The binder covers a surface of an NlpC/P60 domain-containing protein from Sphingomonadales, where a helix near the N-terminus lies alongside strands and loops. The surface mixes small and larger nonpolar side chains with acidic and basic ones, and the binder, an 87-residue miniprotein, lays two helices across it. All structures and outcomes here are predictions from a model, untested by experiment.

Target sequence: MSGDRIAAAAADLIGARFKLNGRDPQTGLDCVGVVLAALAVTGRTAPPLPPYSMRRTQLTPFDRLATGQGLRAVDGRSEAGDVLVFRTGPAQWHAAIALPCGQIVHAHAALRRVVGSPVPPDWTIVRHWRL

Starting binder sequence: MKIIKIIKIITTIITTIITMIRMIPKIRKLQQRLQQLRQQRRQRRQQGQQPDDDDDEDEEDQLEMMLPSIRNMLRQSFYYLLRLLSQ

Backbone model:
């Protein structure tokens, strides 16, 4: 199952440094970078992307990236390896990889690390993608 | 119980185990790094040096905030696994 491999790859990223627009676990990842690095286990190659700020961007470019990677929109409970996009505040969104037990892997700017955590209760899902 | 449900439960158990196995060495490495940073800070204070604006002090604070969350995540995954196995 692709989701199991994606979730395992995401768990391997825990502890990597945060870097805005980072795409390499060795030098740093942002939230899009975590998603792309986890998906790479399935043989996918990230397209070249312009620099991206999560605070000021509509979700349309991320939606185009997700469909270009072969992801499909799904409903219902998250499963391991799903890509989740949350609204975390006004004009703010954040991407993560789902783990079992309602947990996620994501790049945390304030902690300057890729972390695992439960989903914060005030985050709302605005996109739910599955390979 | 339908076979589709059984397969889903087994798959979830396997995925939970795999992610826990992957997390444990990451947690251990971060714990070791935190202990290293604490030793370096203690040695500087024994030498009478004041804390500086070094990135190592920021890293210590970041690890102190993140490690309890990740340990709790591992603990919750273990309890989740126990609930799945008791079905």
């Amino acid at each position: 199952m692709s989701g199991d491999r994606i979730a395992a790859a995401a768990a391997d990223l825990i502890g990597a440094r945060f870097k805005l627009n980072g795409r390499d676990p060795q030098t740093g990842l942002d939230c899009v970078g975590v998603v792309l690095a986890a998906l790479a286990v399935t043989g996918r190659t990230a397209p070249p992307l312009p620099p991206y700020s999560m605070r000021r961007t509509q979700l349309t470019p991320f939606d185009r990236l997700a469909t270009g990677q072969g992801l499909r929109a799904v409903d219902g409970r998250s499963e391991a390896g799903d890509v989740l996009v949350f609204r975390t505040g006004p004009a703010q969104w954040h991407a993560a990889i789902a783990l079992p037990c309602g947990q996620i892997v994501h790049a945390h700017a304030a902690l300057r690390r890729v972390v695992g955590s439960p989903v914060p209760p005030d985050w709302t899902i605005v996109r739910h993608w599955r390979l | 119980m339908k076979i589709i449900k059984i397969i889903k439960i087994i798959t979830t158990i396997i995925t939970t185990i795999i992610t826990m196995i992957r997390m444990i060495p990451k947690i251990r490495k971060l714990q070791q790094r935190l202990q290293q940073l604490r030793q370096q800070r203690r040695q500087r204070r024994q030498q009478g040096q004041q804390p500086d604006d070094d990135d190592d002090e920021d890293e210590e604070d970041q690890l102190e905030m993140m490690l309890p969350s990740i340990r709790n995540m591992l603990r919750q995954s273990f309890y989740y696994l126990l609930r799945l196995l008791s079905q």

Each variant is made from the running best, initially the starting design, and compared with it. Substitutions always refer to the binder.

What does M73S do in the second helix?

Prediction: The complex is destabilized. M73 rests against target L99, Q103 and G116, and its backbone hydrogen bonds to Q103. With serine, the model cannot place the binder reliably, perhaps because so short a side chain leaves this patch uncovered.

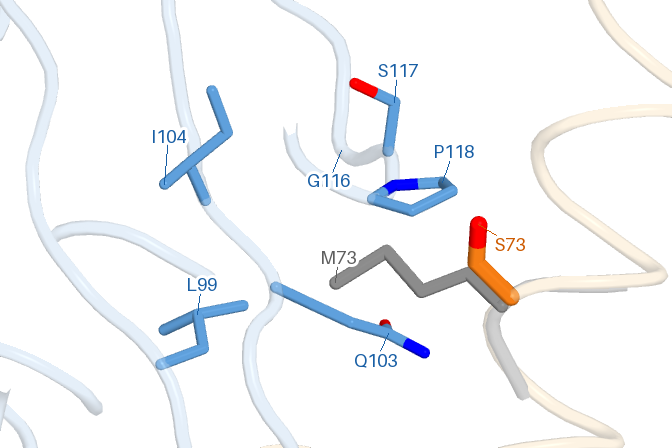
M73S is overlaid on the earlier pose near target L99, Q103 and G116, with the old side chain gray, the new one orange and target residues blue. The close-ups each come from a single predicted structure, whose polar contacts are dashed; a bond that most other predictions lack is treated as absent in the text.

How does T15L fare in the first helix?

Prediction: Affinity falls. T15 touches target D4 and P100 and hydrogen bonds to D4. Leucine has no hydroxyl to offer the aspartate, which may explain why the binding pose becomes uncertain.

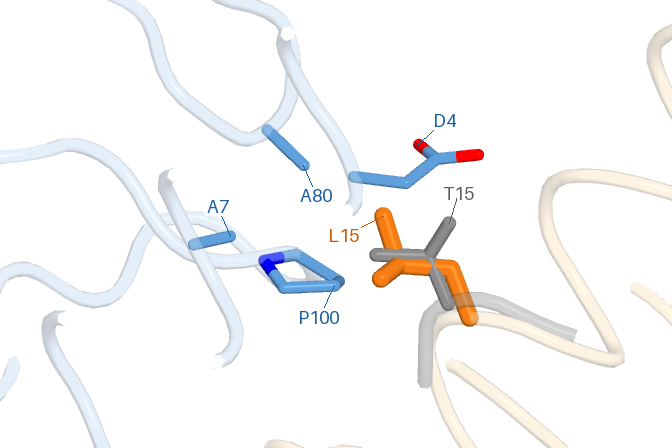
T15L is shown with target D4, A7 and P100.

What follows from M66D in the second helix?

Prediction: This substitution destabilizes the complex. M66 lies against target R113 and V115, whereas the variant has no dependable pose. Despite the nearby arginine, a carboxylate is probably a poor cover for the valine.

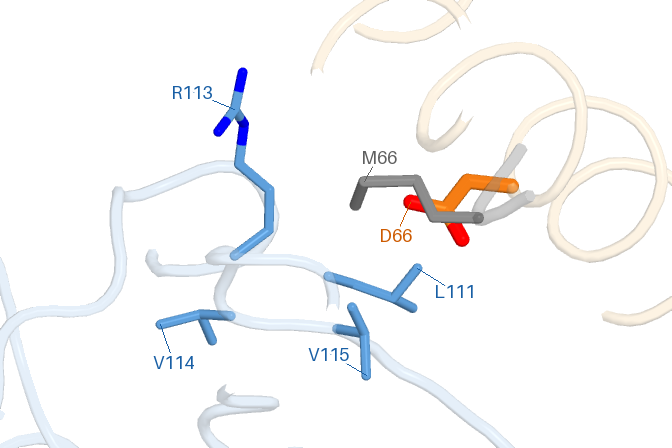
M66D is overlaid on the earlier pose near target R113 and V115.

What about reversing a charge with E59R?

Prediction: Affinity drops. E59, in the second helix, forms salt bridges with target R17 and R113. Another arginine would likely repel them, and no clear binding arrangement emerges.

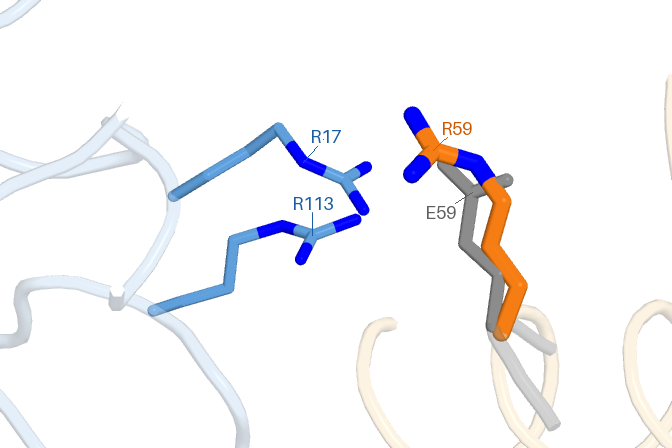
E59R is shown with target R17 and R113.

How does the complex respond to S69P?

Prediction: It is less stable, and its geometry is uncertain. S69 only grazes target G116 and S117, so lost contacts explain little. Proline lacks a backbone NH and may distort the second helix.

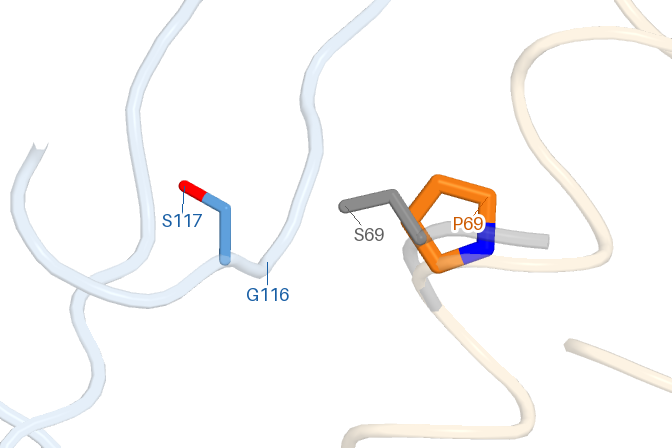
S69P is shown with target G116 and S117.

What happens with M66E?

Prediction: Affinity declines. Glutamate reaches farther than aspartate, but again the model finds no trustworthy pose. Methionine's nonpolar contact with target R113 and V115 seems hard to replace with an acid.

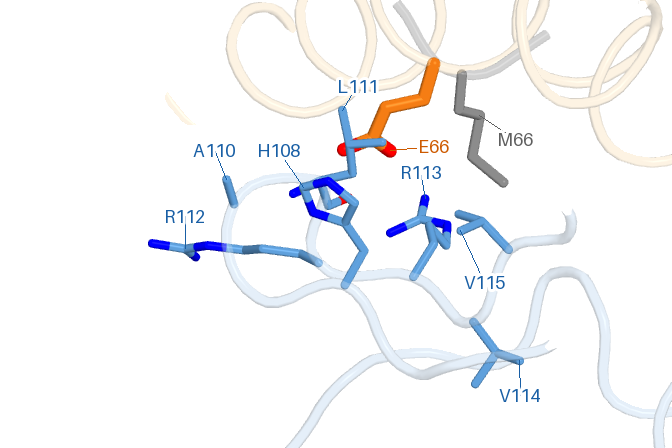
M66E is overlaid on the earlier pose near target L111, R113 and V115.

What is the effect of T19I in the first helix?

Prediction: Affinity rises sharply. Threonine contacts target A7, while isoleucine also reaches A11 and P100. Replacing the hydroxyl with more hydrocarbon probably fills this nonpolar space better.

Elsewhere, binder K26 gains a hydrogen bond to the target I14 backbone and Q62 gains one to R113. Binder M66 meets target G15, while L30 leaves it and T16 leaves P100. The T19I variant becomes the running best.

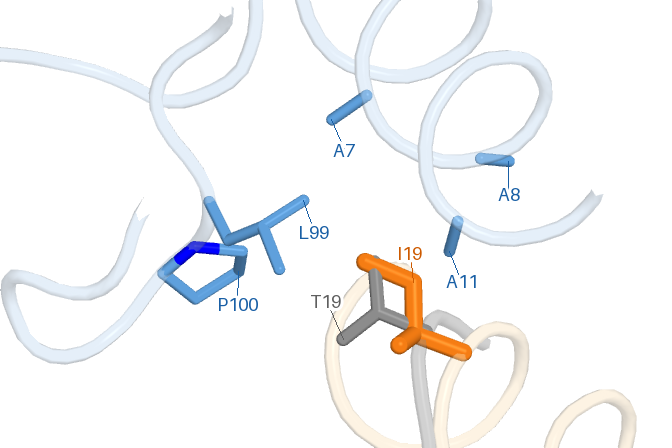
T19I is shown with target A7, A11 and P100.

What does M66Y do to this design?

Prediction: Affinity is essentially unchanged. Tyrosine keeps methionine's contacts with target R113 and V115, trades G15 for L111, and hydrogen bonds to the V114 backbone. The new hydrogen bonds from binder K26 and Q62 disappear, possibly offsetting the gains. M66 stays.

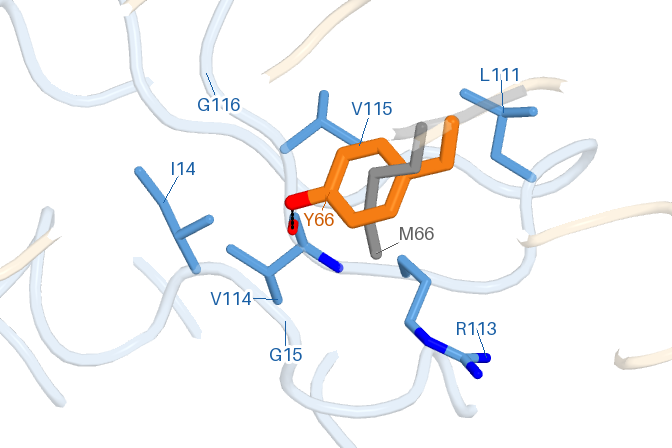
M66Y is shown with target L111, R113, V114 and V115.

How does M66E fare alongside I19?

Prediction: The complex is strongly destabilized. Glutamate abandons target G15, R113 and V115 and touches only L111, with no salt bridge to the arginine. Binder E59 also loses its pairing with R17, and Q62 its hydrogen bond to R113. The site again appears to need an uncharged packing surface.

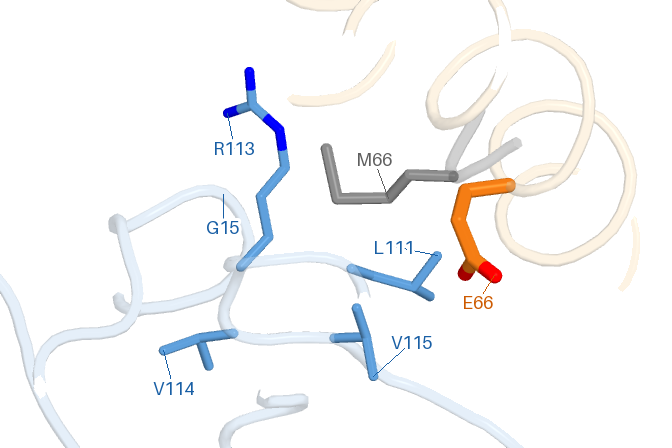
M66E is shown with target L111, R113 and V115.

What comes of E59D/L63G in the second helix?

Prediction: Affinity falls steeply. E59 pairs with target R17 and R113, and L63 brushes R113, but neither replacement holds a lasting contact. Binder M66 also leaves target G15, and M73 leaves L99. Aspartate may be too short and glycine may loosen the helix, though their effects cannot be separated.

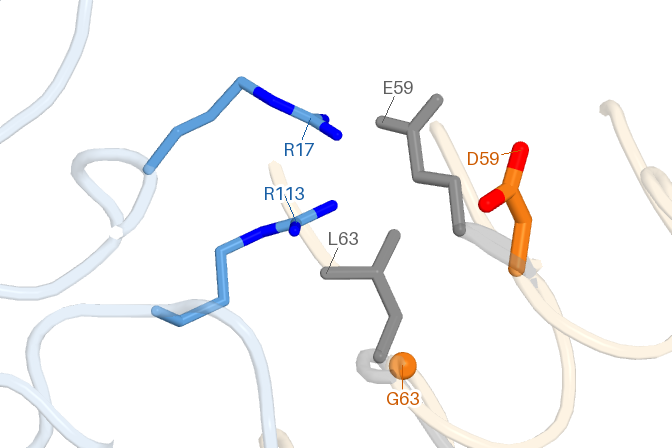
E59D/L63G is shown with target R17 and R113.

What does R22I/S77Q do, with a substitution in each helix?

Prediction: The pair stabilizes the complex. R22 forms a salt bridge with target D12 and hydrogen bonds to the A8 backbone. Isoleucine instead nestles against A8, A11 and D12, while binder K26 takes up a salt bridge with D12. S77 only skims target C101 and Q103, whereas the longer glutamine rests on P100 and hydrogen bonds to its backbone.

These gains seem to outweigh the losses, which include binder M66's contact with G15 and M73's contact with I14 and backbone bond to Q103. Either substitution or both could be responsible. Both join T19I in the running best.

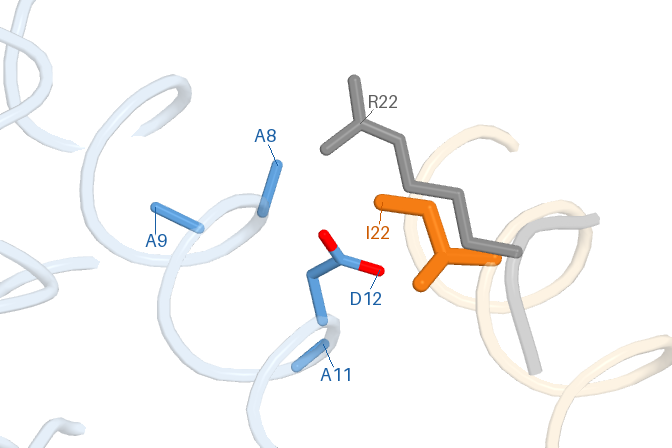
R22I is shown with target A8, A11 and D12.

How does L63Y/Y80S turn out in the second helix?

Prediction: A large drop in affinity follows. Y63, like leucine, makes only glancing contact with target R113. Y80 covers target P100 and C101, but serine reaches only C101, and binder E59 loses its salt bridge to R17. Removing the ring from the proline is a plausible cause, although L63Y may contribute.

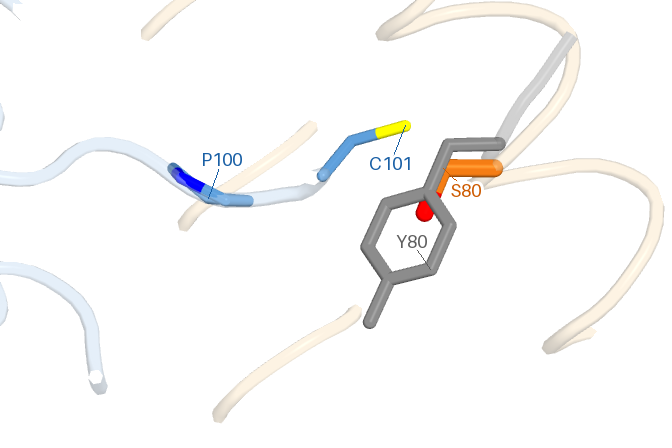
Y80S is shown with target P100 and C101.

What happens with K8R/I22Y in the first helix?

Prediction: The complex is much less stable. Arginine keeps lysine's charge but not its salt bridge to target E79. Tyrosine retains isoleucine's contacts with target A8 and D12 but misses A11, perhaps because a flat ring fits poorly there.

Binder Q62 gains contact with target R112, but the K26–I14 and Q62–R113 hydrogen bonds go, as does Q77's packing against P100. The cost cannot be assigned to either substitution alone.

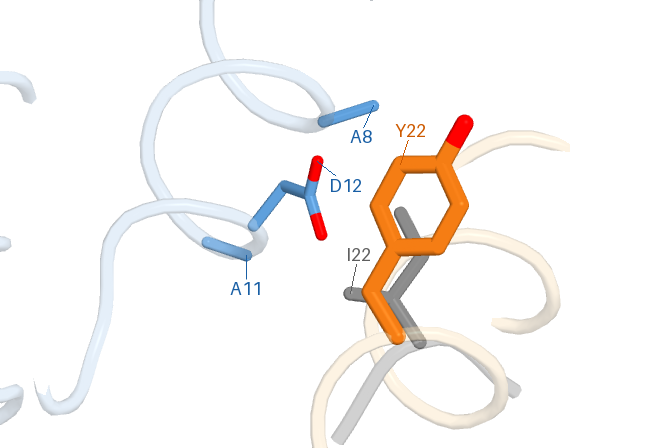
I22Y is shown with target A8, A11 and D12.

What is the result of T12E/I70S?

Prediction: Affinity falls markedly. T12, in the first helix, has no persistent target contact, while I70, in the second, leans on target I14. The variant's position on the target is unresolved. Serine may forfeit useful hydrophobic contact, but the added charge could also matter.

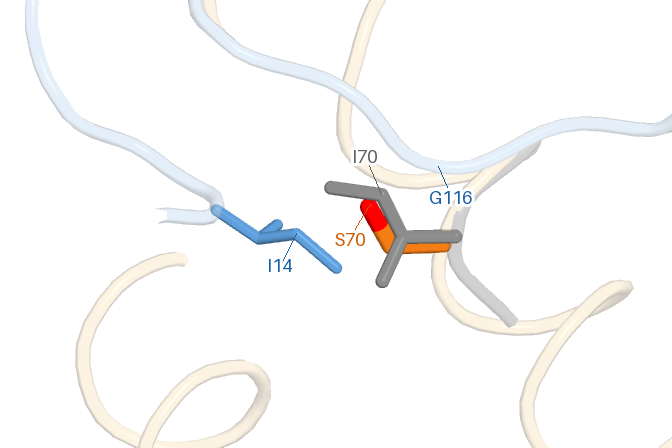
I70S is overlaid on the earlier pose near target I14 and G116.

How does I22K compare with the running best?

Prediction: It destabilizes the complex. Lysine still touches target A8 and D12 and forms a salt bridge with D12, but loses A11. Binder K26 gives up its own D12 salt bridge and its hydrogen bond to I14, and Q62 exchanges its R113 hydrogen bond for contact with R112. Compact nonpolar packing at position 22 appears more useful than another charge competing for D12.

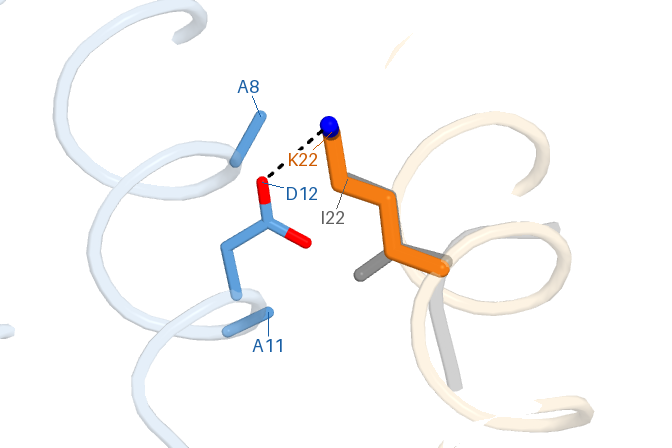
I22K is shown with target A8, A11 and D12.

What does M66Y do with I22 and Q77 present?

Prediction: Affinity rises. Methionine contacts target R113 and V115, whereas tyrosine covers L111 and V115 and hydrogen bonds to the G116 backbone. Binder I19 now reaches target L99, and Q62 reaches R112. The K26–I14 and Q62–R113 hydrogen bonds are lost, along with binder M65's contact with L111.

Earlier, this substitution was neutral and its hydrogen bond went to V114, suggesting that its value depends on the surrounding interface. This time Y66 is carried forward.

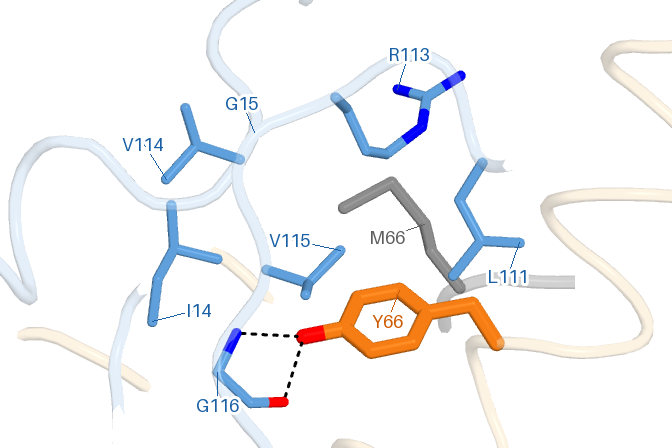
M66Y is shown with target L111, V115 and G116.

The best design overall is T19I/R22I/M66Y/S77Q. Its predicted affinity is far above that of the starting design, and its interface is modelled with confidence.

Final binder sequence: MKIIKIIKIITTIITTIIIMIIMIPKIRKLQQRLQQLRQQRRQRRQQGQQPDDDDDEDEEDQLEMYLPSIRNMLRQQFYYLLRLLSQ

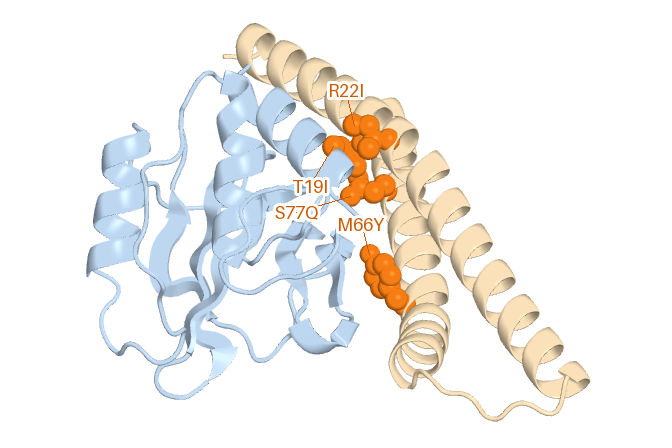
The final complex shows the target in pale blue, the binder in pale orange and the substituted side chains as orange spheres.

For this target, the predictions favor compact hydrophobic side chains on the binder's first helix: I19 against target A7, A11, L99 and P100, and I22 against A8, A11 and D12. On the second helix they favor large, uncharged residues: Y66 over target L111 and V115, and M73 over Q103 and G116. Binder Q77 and Y80 at target P100, and I70, also look worth keeping, though each was varied only in a pair.

Polar partners complete the modelled interface, with binder T15 at target D4, K8 at E79, K26 at D12, D55 at R112 and E59 at R113. The predictions argue against acids at binder position 66, arginine at 59, lysine at 22, leucine at 15, serine at 73 and proline at 69.